The target was an HTH gntR-type domain-containing protein, a member of a family whose helix-turn-helix domains typically bind DNA.

Target sequence: MKIIINHSSMIPIYEQIVEQVKALIRNGKLKENDNLPSVRSLAKELKISALTVKKAYDNLENEGFTVTIHGKGTYVTATNTELLLEEQKKELESDLERVIQKGRCYGISDEDIKKLFELILEG

Its binding site was mostly helical, with neighbouring loops and strands, and faced a minibinder of 67 residues.

Starting binder sequence: SPEVQAEVDAVIAEYEQDRRRALAAGLPPESPLNVARNMIGYVGFDQDEDDREFRRLLRRRARELAQ

The predicted pose of the binder on its target:
Amino acid sequence: MKIIINHSSMIPIYEQIVEQVKALIRNGKLKENDNLPSVRSLAKELKISALTVKKAYDNLENEGFTVTIHGKGTYVTATNTELLLEEQKKELESDLERVIQKGRCYGISDEDIKKLFELILEG
Amino acid sequence: SPEVQAEVDAVIAEYEQDRRRALAAGLPPESPLNVARNMIGYVGFDQDEDDREFRRLLRRRARELAQ
């Protein structure tokens, strides 16, 4: 499992881990019943606190993406398509907001931003 | 081992930072004993010596913080 931490980002490290694991599940690189690395093992690999990794794993489990069997490990649960689609829509909405704000900072009108979206959709 | 001590020190440092943030926000901090108990359940599925040392040291440090 390949996780890349950006220490310069304003995004908390545990959130970076959560989102990258979700992306690996979403694109099929982590499949149902795949075993995630242990909390201690991943923390050593990433050179971060084991508590940070535990916070990420707690989030994944609370959101229904993993289950932990004590003494055995943390496993990817059966993919709930509705849950996954809902998470994908939230991510898309966040990305659109970021792009729109960037366009406004460049001085592009909302009307022209709409035209850009229409052109891209026709692509 | 010095490597395992550094791993435990990093956990304790993050816990203390979380504790300070909770107190600053007027919220009760999580018990260090609860944090250690939950961590121990997630740490290492291998029963090697370093995993056992990590658990021992983390439990000890959590007890010291709870006093």
């Amino acid at each position: 499992m390949k996780i890349i931490i950006n220490h310069s980002s304003m995004i908390p490290i545990y959130e970076q881990i959560v989102e990258q694991v979700k992306a690996l599940i979403r694109n099929g690189k982590l499949k149902e019943n795949d075993n995630l690395p242990s909390v201690r093992s991943l923390a050593k690999e990433l050179k971060i606190s084991a508590l940070t990794v535990k916070k990420a794993y707690d989030n994944l489990e609370n959101e229904g993406f993993t289950v932990t069997i004590h003494g055995k490990g943390t496993y990817v649960t059966a993919t709930n398509t509705e849950l996954l689609l809902e998470e994908q829509k939230k991510e898309l909405e966040s990305d659109l907001e970021r792009v729109i704000q960037k366009g406004r900072c460049y001085g592009i009108s909302d009307e022209d931003i709409k035209k850009l979206f229409e052109l891209i959709l026709e692509g | 081992s010095p490597e395992v001590q550094a791993e435990v020190d990093a956990v304790i440092a993050e816990y203390e930072q979380d504790r300070r943030r909770a107190l600053a926000a007027g919220l009760p901090p999580e018990s260090p004993l609860n944090v250690a108990r939950n961590m121990i359940g997630y740490v290492g599925f291998d029963q090697d010596e370093d995993d056992r040392e990590f658990r021992r040291l983390l439990r000890r440090r959590a007890r010291e913080l709870a006093q």

At this site the target presented the positive side chains of R40, K44, K54 and K55, the nonpolar V39, A50 and L51, and polar or acidic groups such as S49, T52 and D58. The binder's first helix lay along target residues 49 to 55, its second helix reached toward Y57 and T68, and its third approached R40. Each design below carried one binder mutation and was compared with the current lead, meaning the best design up to that point. All structures and binding effects were computed, and it would take experiments to confirm them.

The binder bearing N to G at position 38 was predicted to stick to the target better than the starting design. In the second helix, N38 had rested against target K54, whereas glycine, which has no side chain, hardly reached it. Binder V11 meanwhile gained contact with target L51. Removing the side chain may have let the nonpolar surfaces settle closer together. This design became the current lead.

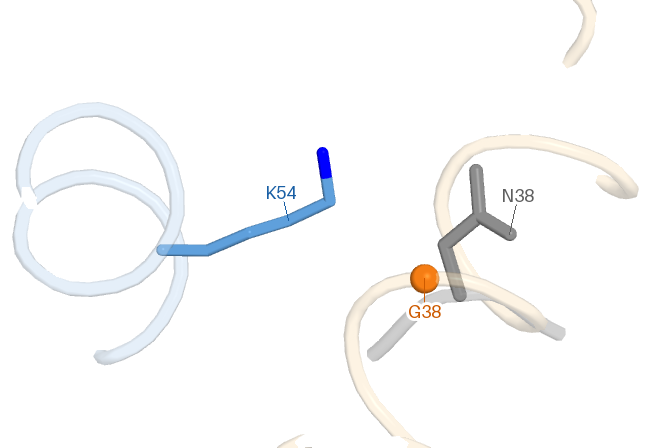
N to G at position 38 beside target K54, with the old side chain in gray, the new one in orange and target residues in blue. Each close-up shows one of several predicted models, with close polar atoms joined by dashes; the text follows the consensus of the predictions, so the two can differ.

Given E to R at position 7, the expected binding was greatly diminished. E7, in the first helix, had formed a salt bridge with target R40, and the arginine variant could not be placed reliably on the target. Reversing the charge probably turned an attraction into a repulsion. The current lead kept E7.

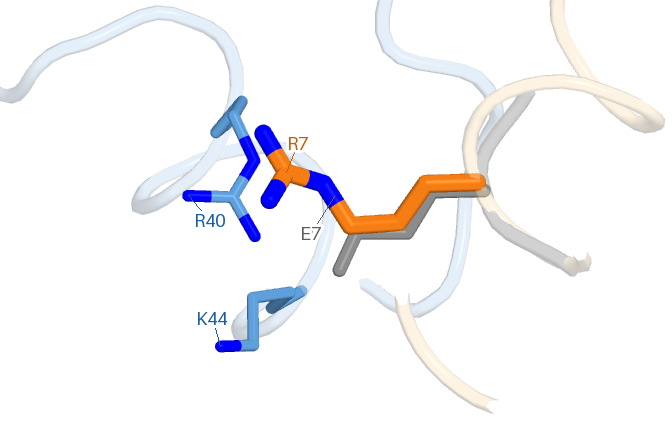
E to R at position 7, laid onto the earlier design's pose, with target R40 and K44.

Introducing D to E at position 51 made the modelled binding much weaker. D51, in the third helix, had also paired with target R40, but with glutamate no convincing complex emerged. The charge was the same and the side chain only one carbon longer, which suggested that this salt bridge depended on exact reach. The mutation was dropped.

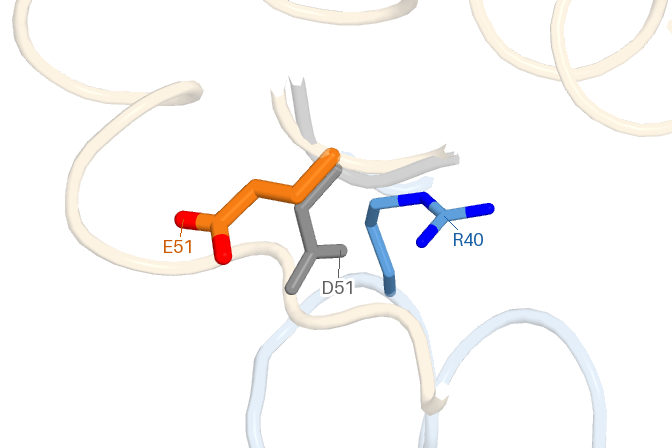
D to E at position 51, superimposed on the earlier design's pose, with target R40.

Versus the current lead, the design with V to N at position 43 was predicted to be a far weaker binder. V43, in a binder loop, had leaned on target R40. Asparagine instead touched target S38 and hydrogen-bonded to the backbone of target V39 and R40. Binder E30 and V35 picked up target K54, but binder V11 lost L51 and binder E14 lost part of its hold on T52. The new contacts seemed to come at the first helix's expense, and V43 stayed.

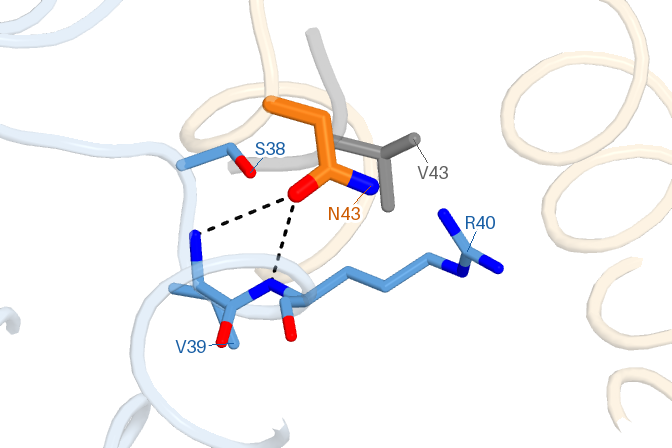
V to N at position 43, with target S38, V39 and R40.

For D to P at position 18, the computed result was a large setback. D18 had made a salt bridge from the first helix to target K55, and the proline design had no dependable bound position. Proline removes the charge and cannot donate a helical backbone hydrogen bond, so either effect could have been responsible. D18 was retained.

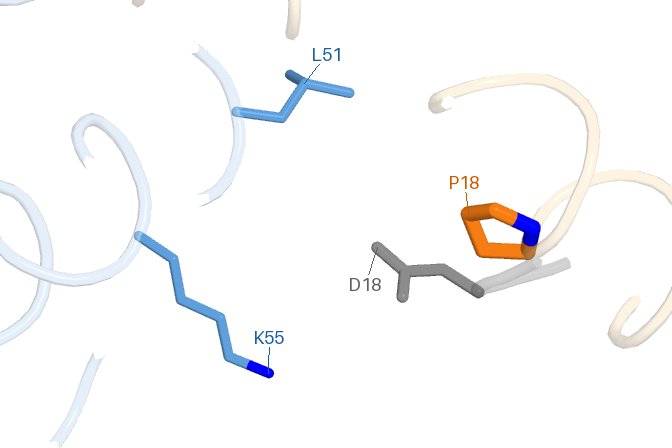
D to P at position 18, with target L51 and K55.

The binder carrying F to V at position 54 was predicted to hold the target far less well than the current lead. Both side chains touched target R40 from the third helix, but with valine the binder shifted. Binder E7 and Y42 gained contacts, while binder V11 left target A50 and binder E14 lost its hydrogen bonds to target T52. The large ring may have propped the binder in position, and it was kept.

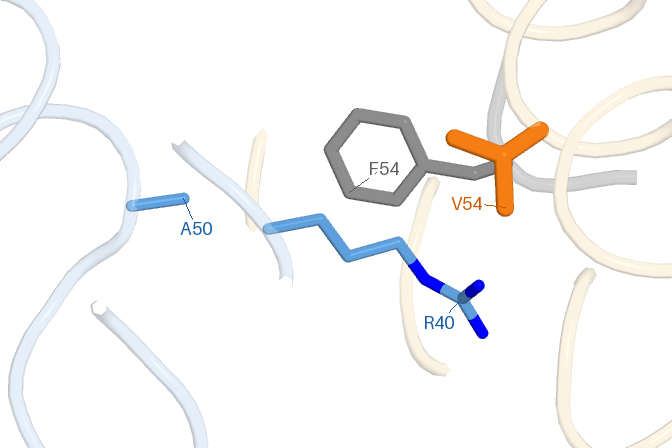
F to V at position 54, with target R40 and A50.

With V to M at position 11, binding was expected to fall sharply. Methionine covered target A50 and L51 as valine had, and binder M39 gained contact with target V39. One helical turn from the mutation, however, binder E14 lost its packing and hydrogen bonds with target T52. The longer side chain plausibly displaced this polar network, so the current lead was unchanged.

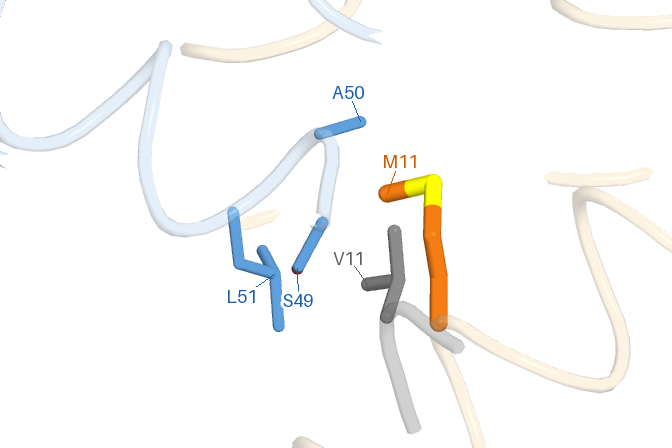
V to M at position 11, with target S49, A50 and L51.

Putting Y to N at position 42 into the binder made predicted binding much weaker. From the second helix, tyrosine had lain against target V39, K54, Y57, D58 and T68 and hydrogen-bonded to D58. Asparagine turned to target S38, G73, T74 and the backbone of V39. Other contacts rearranged too: binder V11 lost target A50 and L51, and binder E30 paired with target K54 but neared the like-charged D58. A small amide apparently could not stand in for the ring, and Y42 remained.

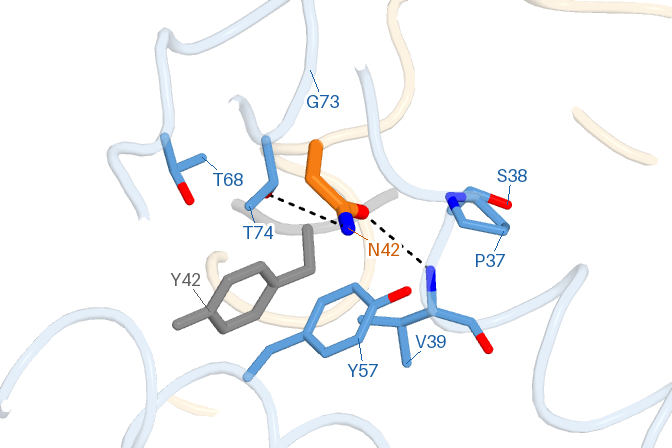
Y to N at position 42, with target residues including S38, V39, Y57, T68 and T74.

Compared with the current lead, the design with V to Y at position 43 was computed to be much the weaker binder. Valine had fitted against target R40, whereas tyrosine left the binder's placement uncertain. Taken with the asparagine result, this suggested that the loop position suited a compact nonpolar side chain. The design was set aside.

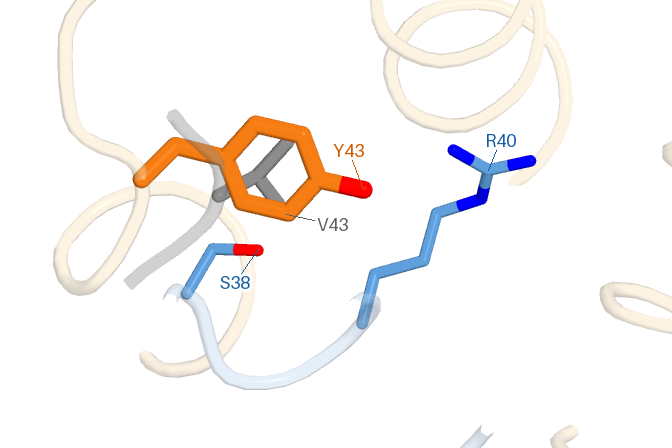
V to Y at position 43, with target S38 and R40.

The prediction for M to F at position 39 was a major setback. In the second helix, phenylalanine kept methionine's contacts with target A50, L51 and K54 and added target V39, but binder V43 came away from target R40. The rigid ring may have been too bulky to fit without disturbing the nearby loop. The mutation was not carried forward.

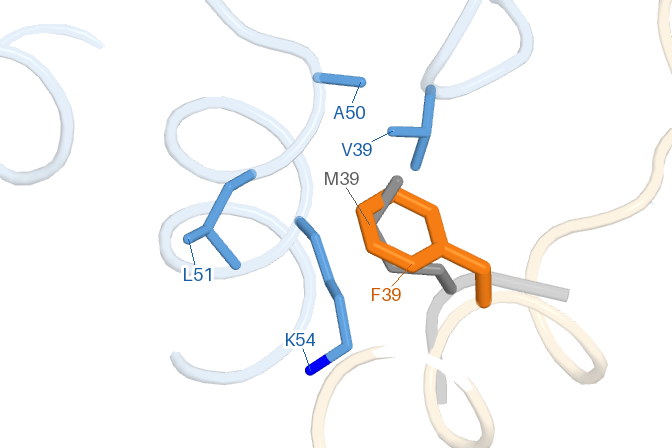
M to F at binder position 39, with target V39, A50, L51 and K54.

The binder bearing E to P at position 14 was modelled as sticking far worse than the current lead. E14 had hydrogen-bonded to target S49 and T52, touched L51 and formed a salt bridge with K55. With proline, no trustworthy arrangement was found. It could supply none of those polar interactions and probably strained the first helix as well, so E14 stayed.

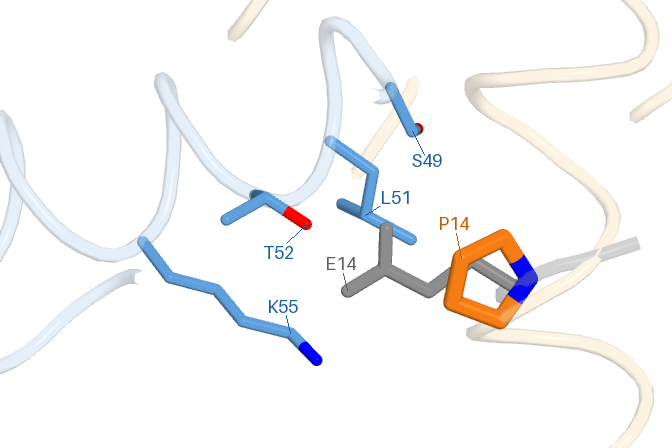
E to P at position 14, laid onto the earlier design's pose, with target S49, L51, T52 and K55.

Given G to K at position 41, the expected binding was improved. Glycine, late in the second helix, had only grazed target T68. Lysine lay against T68 and formed a salt bridge with target E61, while binder E7 gained one with target K44. Lysine's long carbon chain and charged tip appeared well matched to this acidic edge of the site. The design, now carrying G38 and K41, became the current lead.

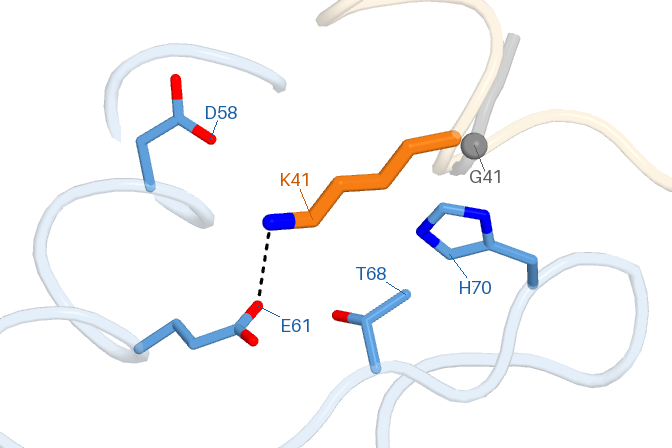
G to K at position 41, with target D58, E61, T68 and H70.

Adding D to K at position 51 made computed binding far weaker. Aspartate's salt bridge to target R40 gave way to a design with no reliable docking position. Lysine would have put a positive charge beside arginine, although the earlier glutamate result implied that extra length alone could do harm. The current lead stood.

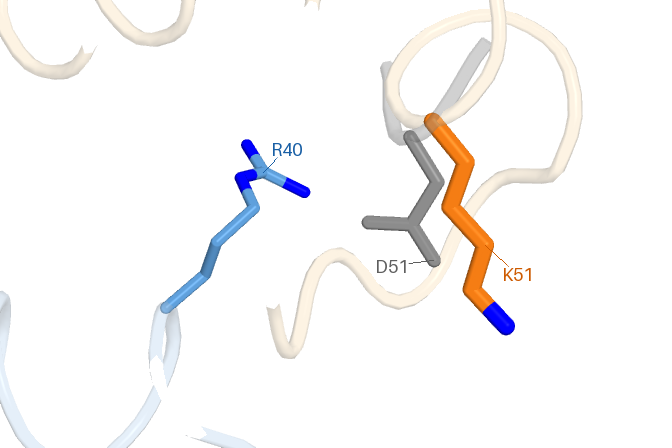
D to K at position 51, overlaid on the earlier design's pose, with target R40.

Versus the current lead, the design with E to W at position 14 was predicted to be a much poorer binder. Glutamate had engaged target S49, L51, T52 and K55, and the tryptophan complex could not be modelled with confidence. Tryptophan fits a helix more readily than proline does, so the two results together pointed to the loss of the carboxylate as a likely shared cause. E14 was again retained.

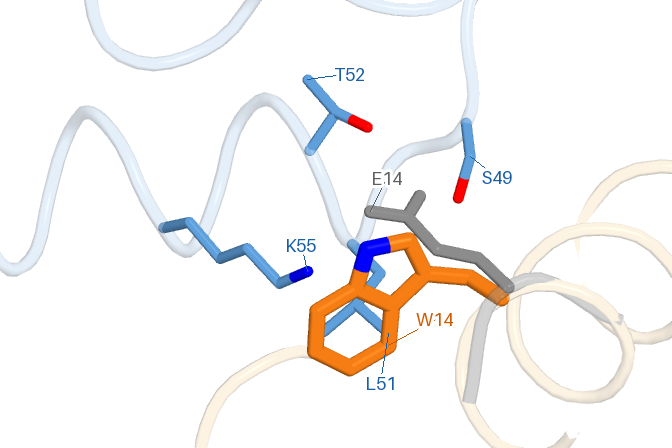
E to W at position 14, superimposed on the earlier design's pose, with target S49, L51, T52 and K55.

For M to V at position 39, the computed result was an improvement. The binder's new valine gave up methionine's contact with target A50 but kept L51 and K54, and binder Y42 gained a backbone-to-backbone hydrogen bond with the target's own V39. A smaller side chain may have let the backbones approach, which would also fit the poor showing of phenylalanine here. This mutation joined G38 and K41 in the current lead.

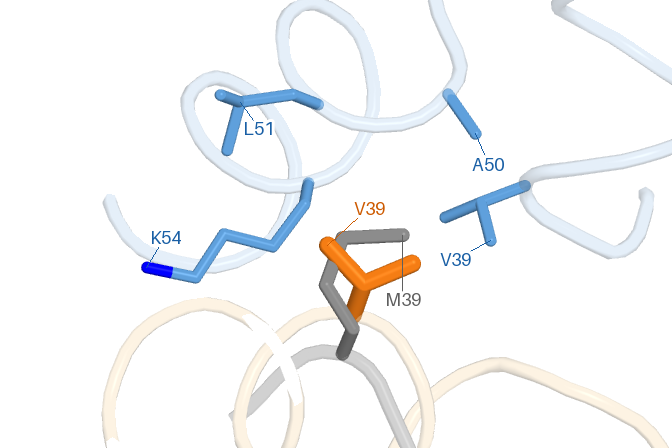
M to V at binder position 39, with target V39, A50, L51 and K54.

The binder with F to A at position 54 was predicted to grip the target far less well than the current lead. Phenylalanine had lain against target R40, which alanine scarcely reached, and a new hydrogen bond from binder Y42 to target E61 did not make up the difference. As with valine, a smaller side chain seemed unable to give the ring's support. F54 was kept.

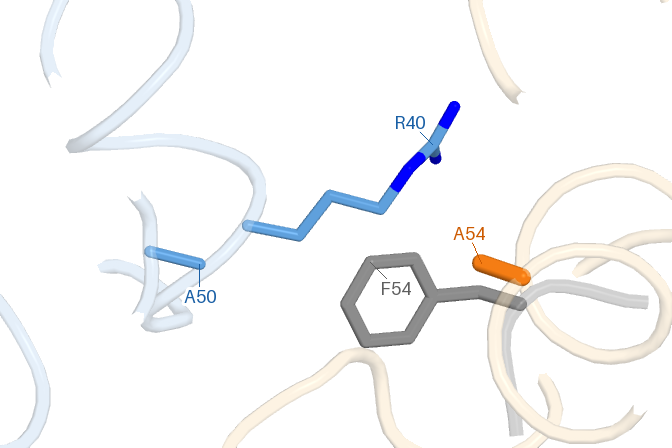
F to A at position 54, with target R40 and A50.

With D to I at position 51, the expected binding was severely reduced. Aspartate had paired with target R40, and the isoleucine design yielded no credible bound structure. A nonpolar side chain presumably left the arginine without one of its charged partners. The current lead was unchanged.

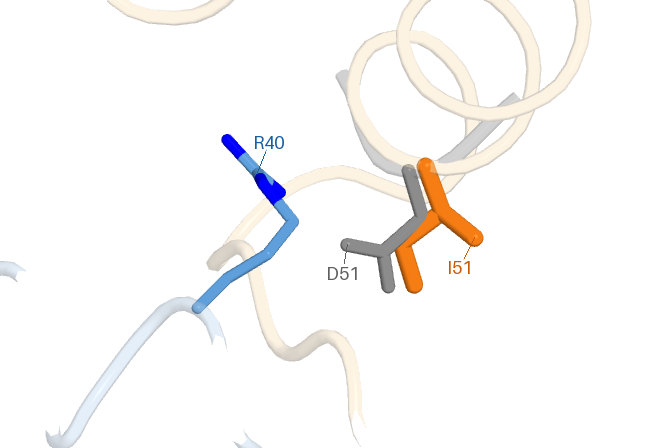
D to I at position 51, laid onto the earlier design's pose, with target R40.

The best design overall combined N to G at position 38, M to V at position 39 and G to K at position 41, all in the second helix. It was predicted to bind far better than the starting design, and its interface was modelled with confidence.

Final binder sequence: SPEVQAEVDAVIAEYEQDRRRALAAGLPPESPLNVARGVIKYVGFDQDEDDREFRRLLRRRARELAQ

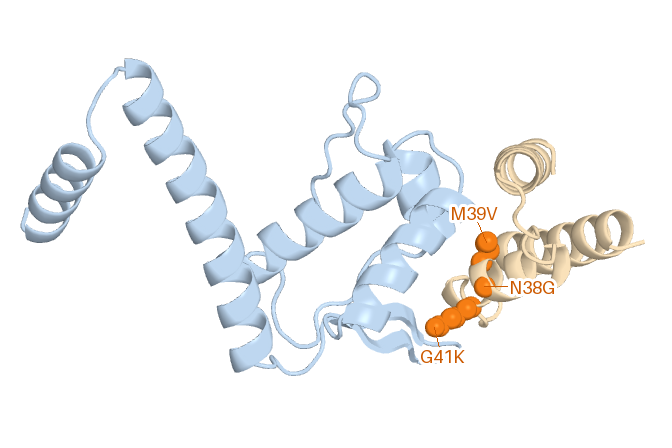
The whole final complex, with the target in pale blue, the binder in pale orange and the side chains that differ from the start as orange spheres.

Taken together, the predictions favored a binder that surrounded target R40 with both charge and packing: glutamate at position 7, aspartate specifically at 51, a compact valine at 43 and a large aromatic ring at 54. Along the first helix, they favored a small nonpolar residue at 11 against target A50 and L51, glutamate at 14 for target S49, T52 and K55, and aspartate at 18 as another partner for K55. In the second helix, they favored tyrosine at 42 to span target V39, Y57, D58 and T68, small residues at 38 and 39, and lysine at 41 to reach target E61.

The changes to avoid, on these predictions, were positive charges facing target R40, proline in place of the first helix's acidic contacts, extra bulk at binder positions 11, 14, 39 and 43, and smaller side chains at 42 and 54. Even a substitution that preserved charge, or one that added hydrogen bonds, could be strongly disfavored, so each new contact had to be weighed against what moved elsewhere in the interface.